# Designing a nanobody against a Poribacteria sorting domain

A phenylalanine lay on one strand of the site, in the company of a tyrosine, several threonines and a short loop. The site belonged to a secretion system C-terminal sorting domain-containing protein from a Poribacteria bacterium, and the binder was a nanobody. All structures and binding outcomes described here came from computation, and none was measured.

Target sequence, possibly one domain of the protein: MGLFYERLLAQTQLLANYPNPFNSETWIPFKLAQDSIVTARIYDVTGKQIRIIELGHIAAGNYVESSKAIYWDGRTQDGEQVSSGTYFYQIEAGDYTETRKMVILK

Starting nanobody: QVQLVESGGGLVQAGGSLRLSCAASGRLSSDATMGWFRQAPGKEREIVGAILPAFDFEYYADSVRGRVTISRDYAQNTVYLQMNSLKPEDTAVYYCAALEDLRNLLYTAPENYDYWGQGTQVTVSS

Predicted complex (target, then binder):
Amino acid sequence: MGLFYERLLAQTQLLANYPNPFNSETWIPFKLAQDSIVTARIYDVTGKQIRIIELGHIAAGNYVESSKAIYWDGRTQDGEQVSSGTYFYQIEAGDYTETRKMVILK
Amino acid sequence: QVQLVESGGGLVQAGGSLRLSCAASGRLSSDATMGWFRQAPGKEREIVGAILPAFDFEYYADSVRGRVTISRDYAQNTVYLQMNSLKPEDTAVYYCAALEDLRNLLYTAPENYDYWGQGTQVTVSS
């Protein structure tokens, strides 16, 4: 009962990045209901993918604290710092996918 | 089955204003991305702007920035395109389109939209 109940209540969930707005760096928290391959993708306002962050296979759990959350240093895949503006981040964890908006204010 | 119907097109003098409407019927999510596109004779269909309610975000093409505004009336299930300071270059058929997949961020590309209206002609005379 308890383990079954906990699994029914535990759901994969993308959470709001912090800080937001941010200047140079942000953390992207999430909860993971089951062991999954997890990938984060960052897009600019035109829909262009500017960064991919691959976590590989990771265990179910809460990835909320700064030591566990996805880290983004505000740089493109080529290492260039992005400008102020609106960006989108998307998580893919098995069949789960979700997208949220974040803001860079330098 | 979603239907989009544009209205409000017509002939207007340069410097004038025009408000286009896009009435949606059928089962369309209130969070769907709604885009306005235009096509001038001999040119490809291009984005004018889009409203992304799921993200509280609006996009406007550089060619119309500062001159157009997209708004929505949820009670009437209608999206509007307010166009000001119109130029002869704005002459085109204007289309309303809907994109239901909230995770599809390619909203500036017409081929990604699921539903289209039949279009309304806007003609700006000098």

Residues are numbered sequentially along each chain, without an antibody numbering scheme. That phenylalanine was the target's F88, and the loop ran from V45 to K48. In the starting model, the nanobody reached the site through CDR2 and CDR3. Each variant was made from the best design so far, the incumbent, and compared with it.

1. L106Y, in CDR3, reduced predicted binding. The leucine had rested against G47 in the target's loop, and with tyrosine the complex could no longer be modelled reliably. The larger ring may have been hard to accommodate in this version of CDR3.

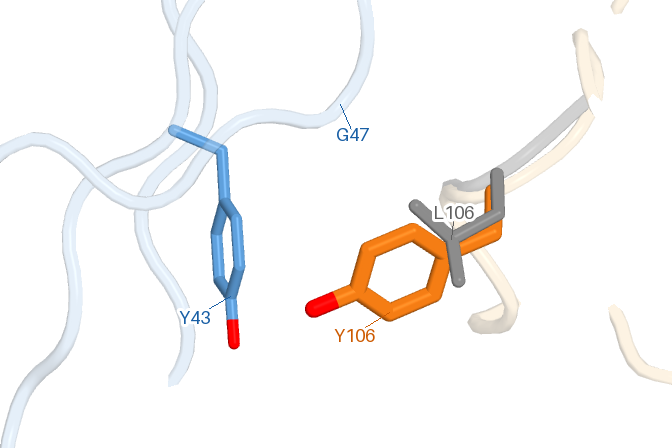
L106Y beside target Y43 and G47, with the old side chain in gray, the new one in orange and target residues in blue. Dashes in these pictures mark polar contacts in a single prediction; the text counts only contacts that most of the models share.

2. F55V, in CDR2, left predicted binding essentially unchanged, and the incumbent stayed. The phenylalanine had lain against target F88, T99 and K101, with a hydrogen bond from its backbone to K101. Valine kept F88 and T99 but lost K101, while the binder's Y107 gained contact with target T46. A small hydrophobic side chain seemed sufficient here.

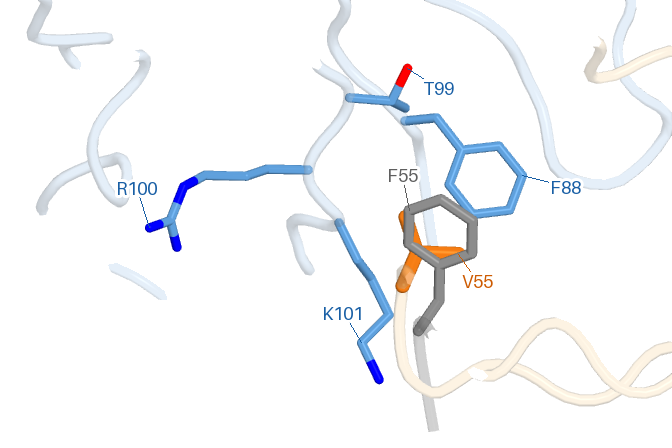
F55V with target F88, T99, R100 and K101.

3. The predicted effect of F57Y, also in CDR2, was negative. The phenylalanine had nestled against target V45, T86 and F88, whereas the tyrosine variant had no dependable placement. The only addition was a hydroxyl, which may have lacked room or a hydrogen-bonding partner on this largely nonpolar patch.

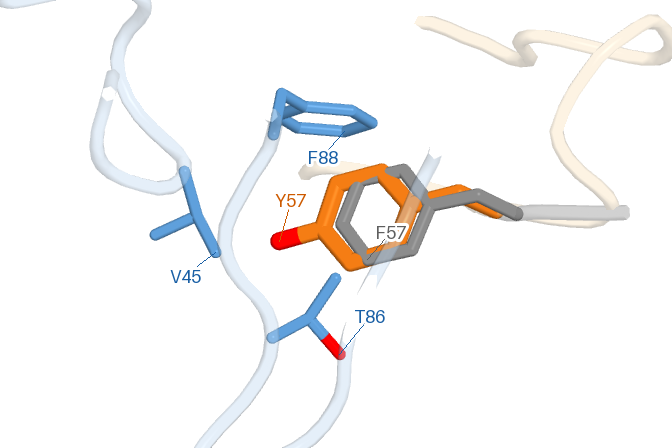
F57Y with target V45, T86 and F88.

4. S30R in CDR1 and L106D in CDR3 together reduced predicted binding. S30 had made no lasting contact with the target, while L106 had leaned on target G47. The resulting binding geometry was uncertain, and this variant alone could not show which new charge was responsible.

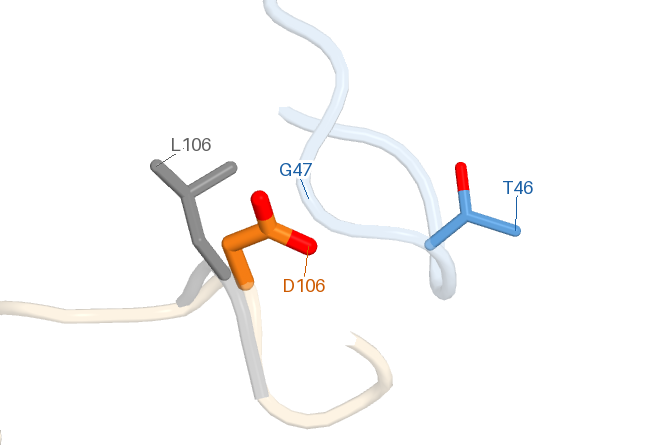
L106D, one of the two changes, with target T46 and G47.

5. With L106D alone, predicted binding was reduced and the geometry was again uncertain. The aspartate was therefore enough to cause a loss without S30R. A carboxylate in place of the leucine beside target G47 may have given up water without finding a partner in return.

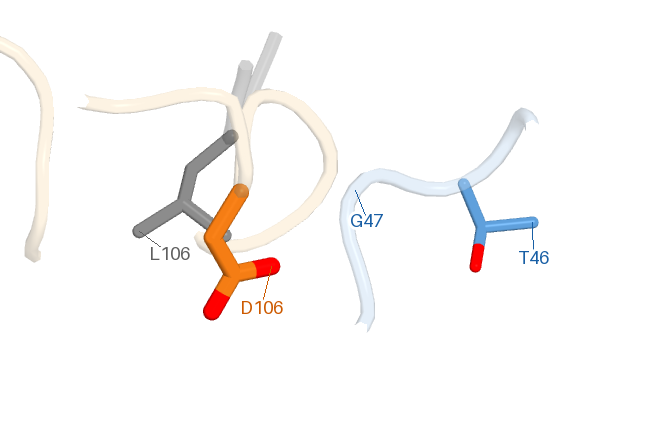
L106D with target T46 and G47.

6. R103Y and Y107Q, both in CDR3, had a negative predicted effect. R103 had lain along target T97, and Y107 had hydrogen-bonded to the backbone of target V45. No trustworthy complex emerged once both were replaced, and the blame could not be divided between them.

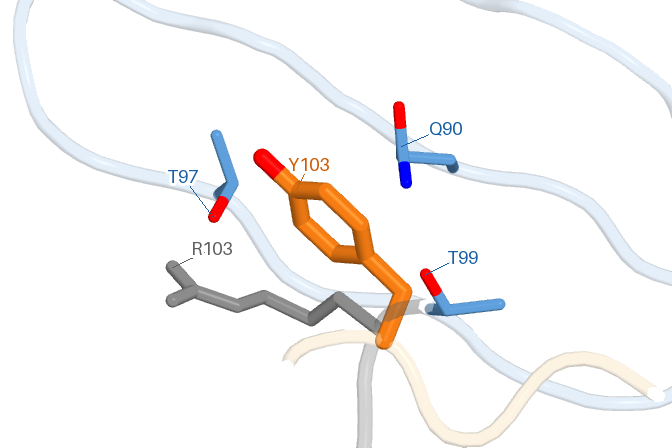
R103Y, one of the two changes, with target Q90, T97 and T99.

7. L105M, in CDR3, improved predicted binding and became the incumbent. Methionine sat against target Y43 and F88, as leucine had. Elsewhere, the binder's Y59 and Y107 both gained contact with target T46, and L106 drew back from G47. Methionine is unbranched and flexible, and its sulfur associates well with aromatic rings, so it may have let the nanobody settle more closely.

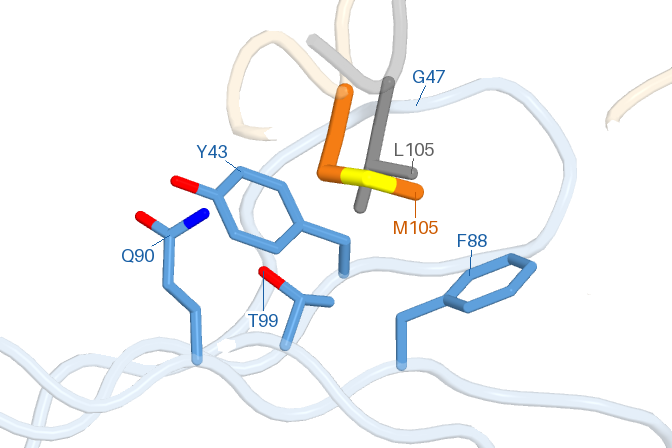
L105M with target Y43, G47, F88, Q90 and T99.

8. When F55V and L106Y were made together, predicted binding was improved, and both were carried forward. V55 kept the contacts with target F88 and T99 but lost the backbone hydrogen bond to K101. L106 had by now only grazed target G47, whereas Y106 reached target Y43. Neither change had helped alone in the starting design, so the benefit probably depended on their pairing, on the neighboring M105, or on both.

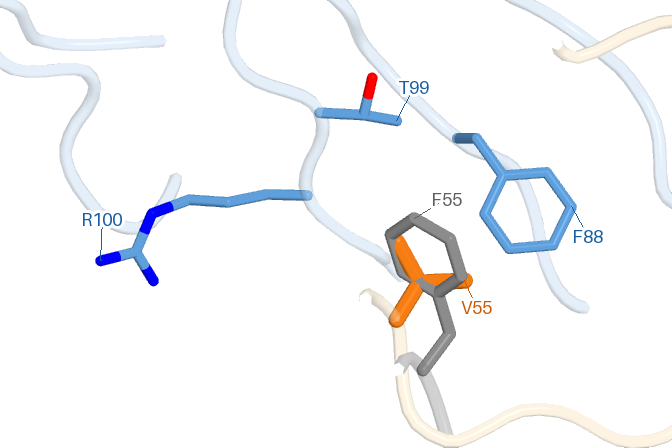
F55V, one of the two changes, with target F88, T99 and R100.

9. F57Q sharply reduced predicted binding. The ring that had covered target V45, T86 and F88 was gone, and the nanobody could not be placed with confidence. Together with F57Y, this suggested that the patch favored a side chain with no polar group.

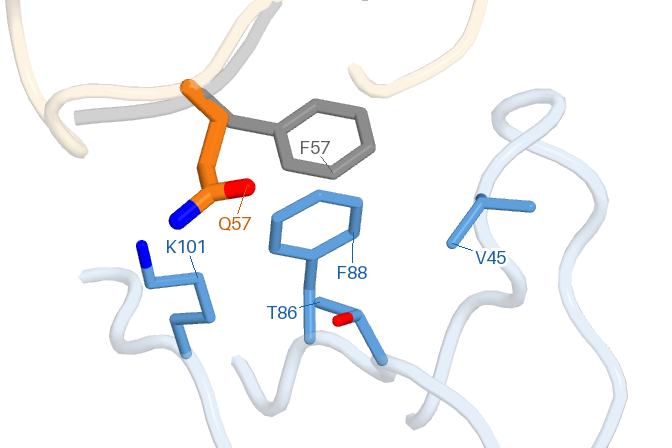
F57Q laid onto the earlier design's pose, with target V45, T86, F88 and K101.

10. For Y59H in CDR2 with L102F in CDR3, the predicted effect was negative. Y59 had rested on target V45 and T46, and histidine traded those contacts for a hydrogen bond to the V45 backbone. L102 had brushed target T99, while phenylalanine found no consistent contact. The new hydrogen bond evidently did not rescue the pair, though neither change was tested alone.

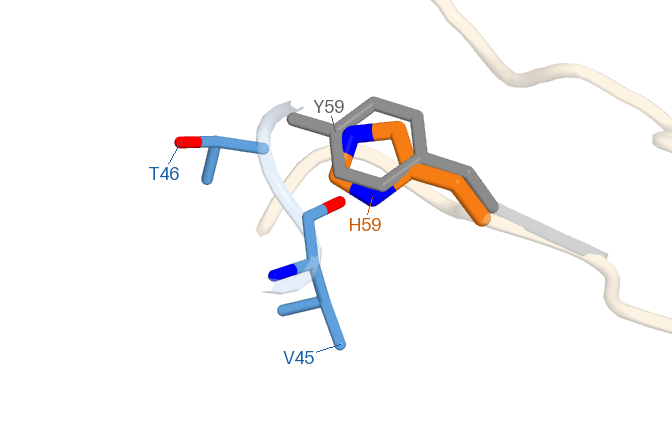
Y59H, one of the two changes, with target V45 and T46.

11. V55F, a return to the original residue, reduced predicted binding. Phenylalanine met target F88 and T99 just as valine did and restored the backbone hydrogen bond to K101, and the binder's Y106 gained contact with target G47. The contacts thus did not explain the loss. The comparison did show that valine was the favored residue once M105 and Y106 were present.

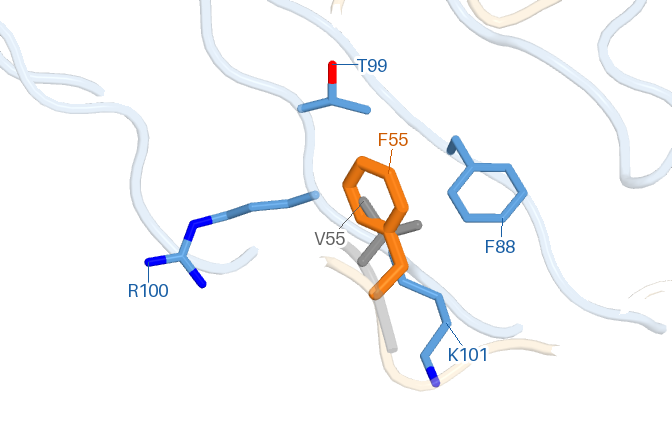
V55F with target F88, T99, R100 and K101.

12. M105N had a strongly negative predicted effect. In the incumbent, methionine spanned target Y43, F88 and T99, and with asparagine no reliable arrangement was found. Leucine and methionine had both fitted here, so the short, polar amide probably failed to cover the aromatic surface.

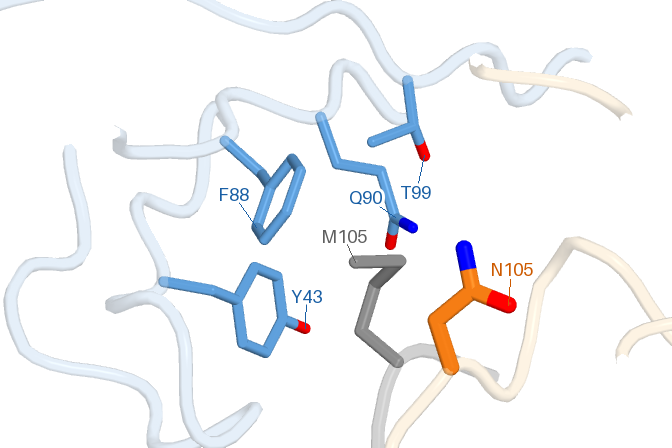
M105N laid onto the earlier design's pose, with target Y43, F88, Q90 and T99.

13. Predicted binding was improved by A54Q, in CDR2, which joined the incumbent. Alanine had had no regular contact with the target, and glutamine only skimmed target T99. Its neighbor V55, however, gained contact with target R100. The benefit may have come from a small shift of CDR2 more than from the glutamine's own contact.

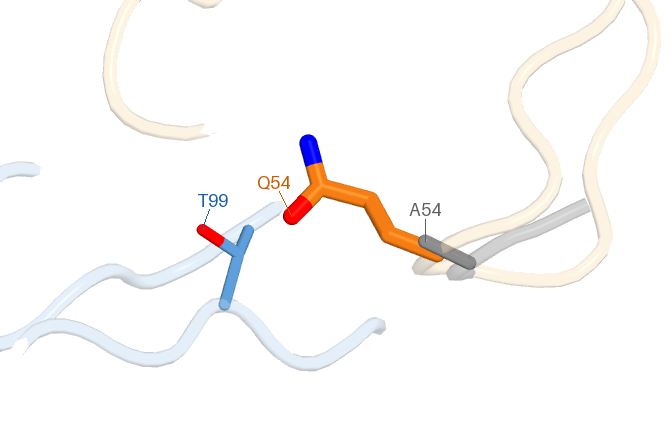
A54Q with target T99.

14. With Y107S, predicted binding was greatly reduced. The tyrosine had hydrogen-bonded to the backbone of target V45 and lain across T46 and G47, and the serine variant had no well-defined position on the target. Serine retained a hydroxyl but presumably had neither the reach for that bond nor the surface to cover the loop.

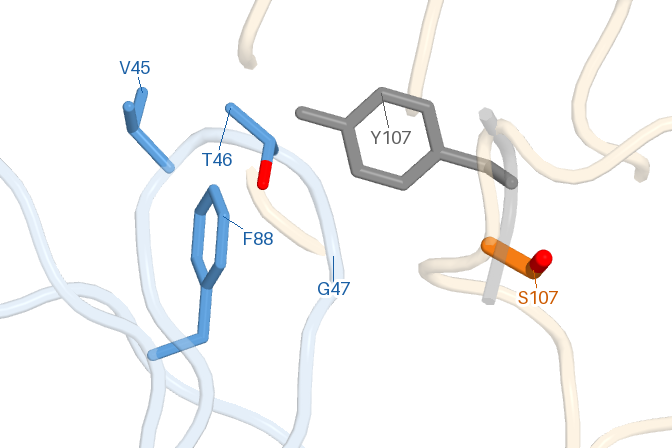
Y107S laid onto the earlier design's pose, with target V45, T46, G47 and F88.

15. Y59N had a roughly neutral predicted effect and was not kept. Tyrosine had sat against target T46, whereas asparagine made only glancing contact with V45. The binder's Y106 also left target Y43, and its T108 lost a hydrogen bond to the target's T46 backbone. These contacts appeared to be dispensable, at least in this variant.

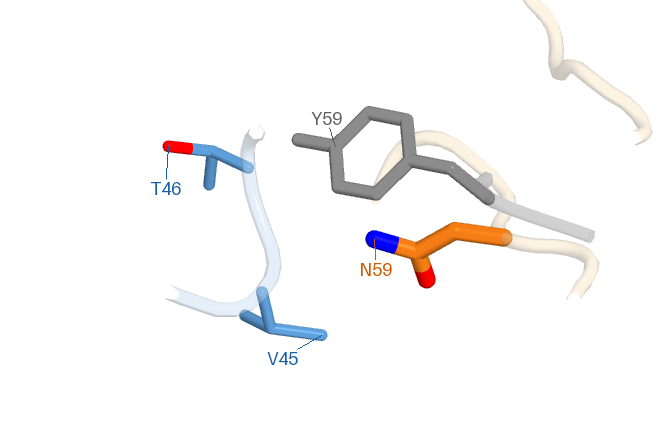
Y59N with target V45 and T46.

16. D56N, in CDR2, reduced predicted binding. Both residues hydrogen-bonded through their backbone to target K101. The binder's R103 gained a salt bridge to target E92, while Y106 lost its contact with target Y43. Removing a negative charge near the lysine may have weakened an electrostatic attraction, although no salt bridge from D56 was seen.

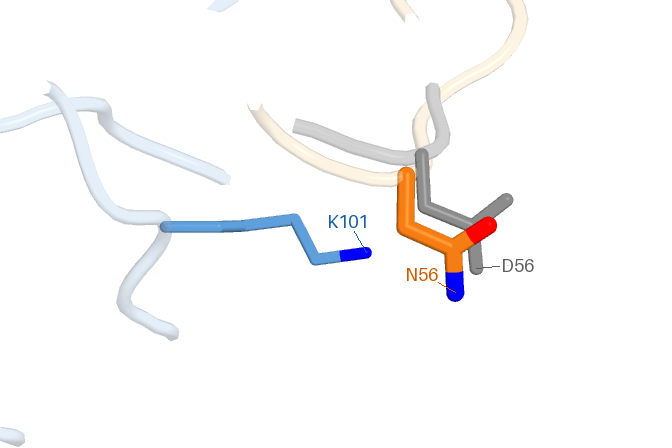
D56N with target K101.

17. Combining F57V with Y107E had a large negative predicted effect. The changes removed both the ring on target V45, T86 and F88 and the tyrosine that gripped the V45 to G47 stretch, and the modelled complex became unreliable. Each position had already proved sensitive alone, but the separate costs of valine and glutamate remained unknown.

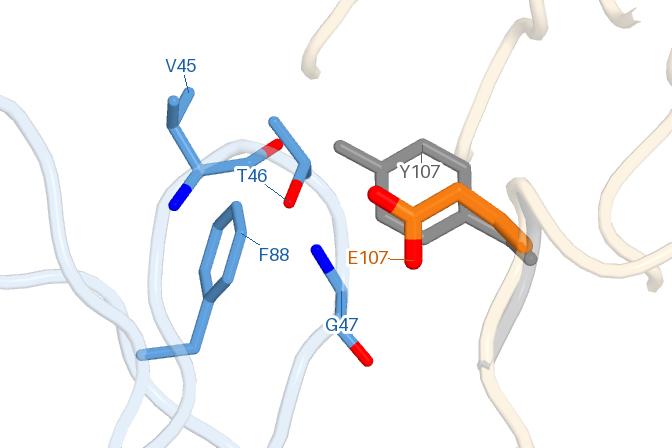
Y107E, one of the two changes, laid onto the earlier design's pose, with target V45, T46, G47 and F88.

18. The predicted effect of N104H, in CDR3, was positive, and the change was kept. Neither asparagine nor histidine made a persistent contact with the target. Nearby, the backbone of L102 gained a hydrogen bond to target Q90, and Y106 left target Y43 and formed a backbone-to-backbone hydrogen bond with G47. Histidine probably acted indirectly, by altering the shape of CDR3.

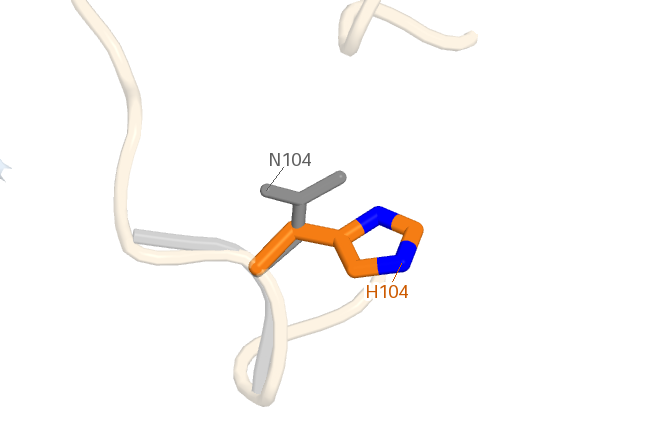
N104H, with no target residue close enough to be drawn.

The best design overall carried A54Q, F55V, N104H, L105M and L106Y. Its predicted binding was far better than that of the start, though its modelled interface was only moderately certain.

Final nanobody: QVQLVESGGGLVQAGGSLRLSCAASGRLSSDATMGWFRQAPGKEREIVGAILPQVDFEYYADSVRGRVTISRDYAQNTVYLQMNSLKPEDTAVYYCAALEDLRHMYYTAPENYDYWGQGTQVTVSS

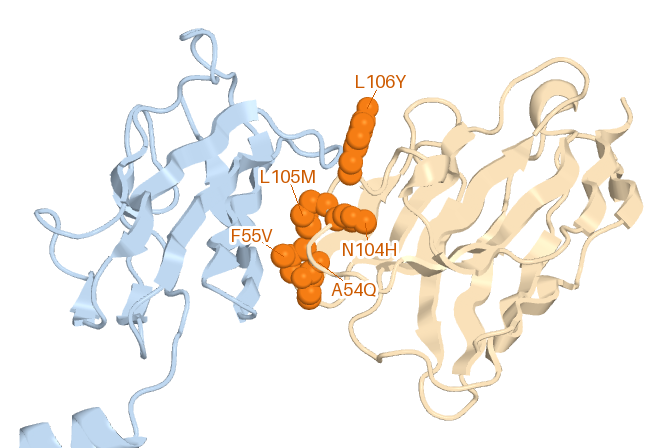
The whole final complex, with the target in pale blue, the binder in pale orange and the side chains that differ from the start as orange spheres.

For this target, the predictions favored hydrophobic cover around its F88 and a grip on its V45 to K48 loop. Three binder positions stood out: phenylalanine at 57 against target V45, T86 and F88; methionine at 105 across Y43, F88 and T99; and tyrosine at 107, lying on the loop and hydrogen-bonding to its backbone. Valine at 55 and tyrosine at 106 were favored as a pair alongside M105, though neither helped alone at the start.

Around that core, the predictions favored aspartate at binder position 56, near target K101. In the final model, the binder's R103 paired with target E92, while L102, Y106 and T108 made hydrogen bonds to Q90, G47 and T46, respectively. Glutamine at 54 and histidine at 104 were favored despite little or no direct contact, and position 59 tolerated asparagine. The changes to avoid, by these predictions, were a polar group at 57, even a single hydroxyl, a short polar side chain at 105 or 107, aspartate at 106 and loss of the charge at 56.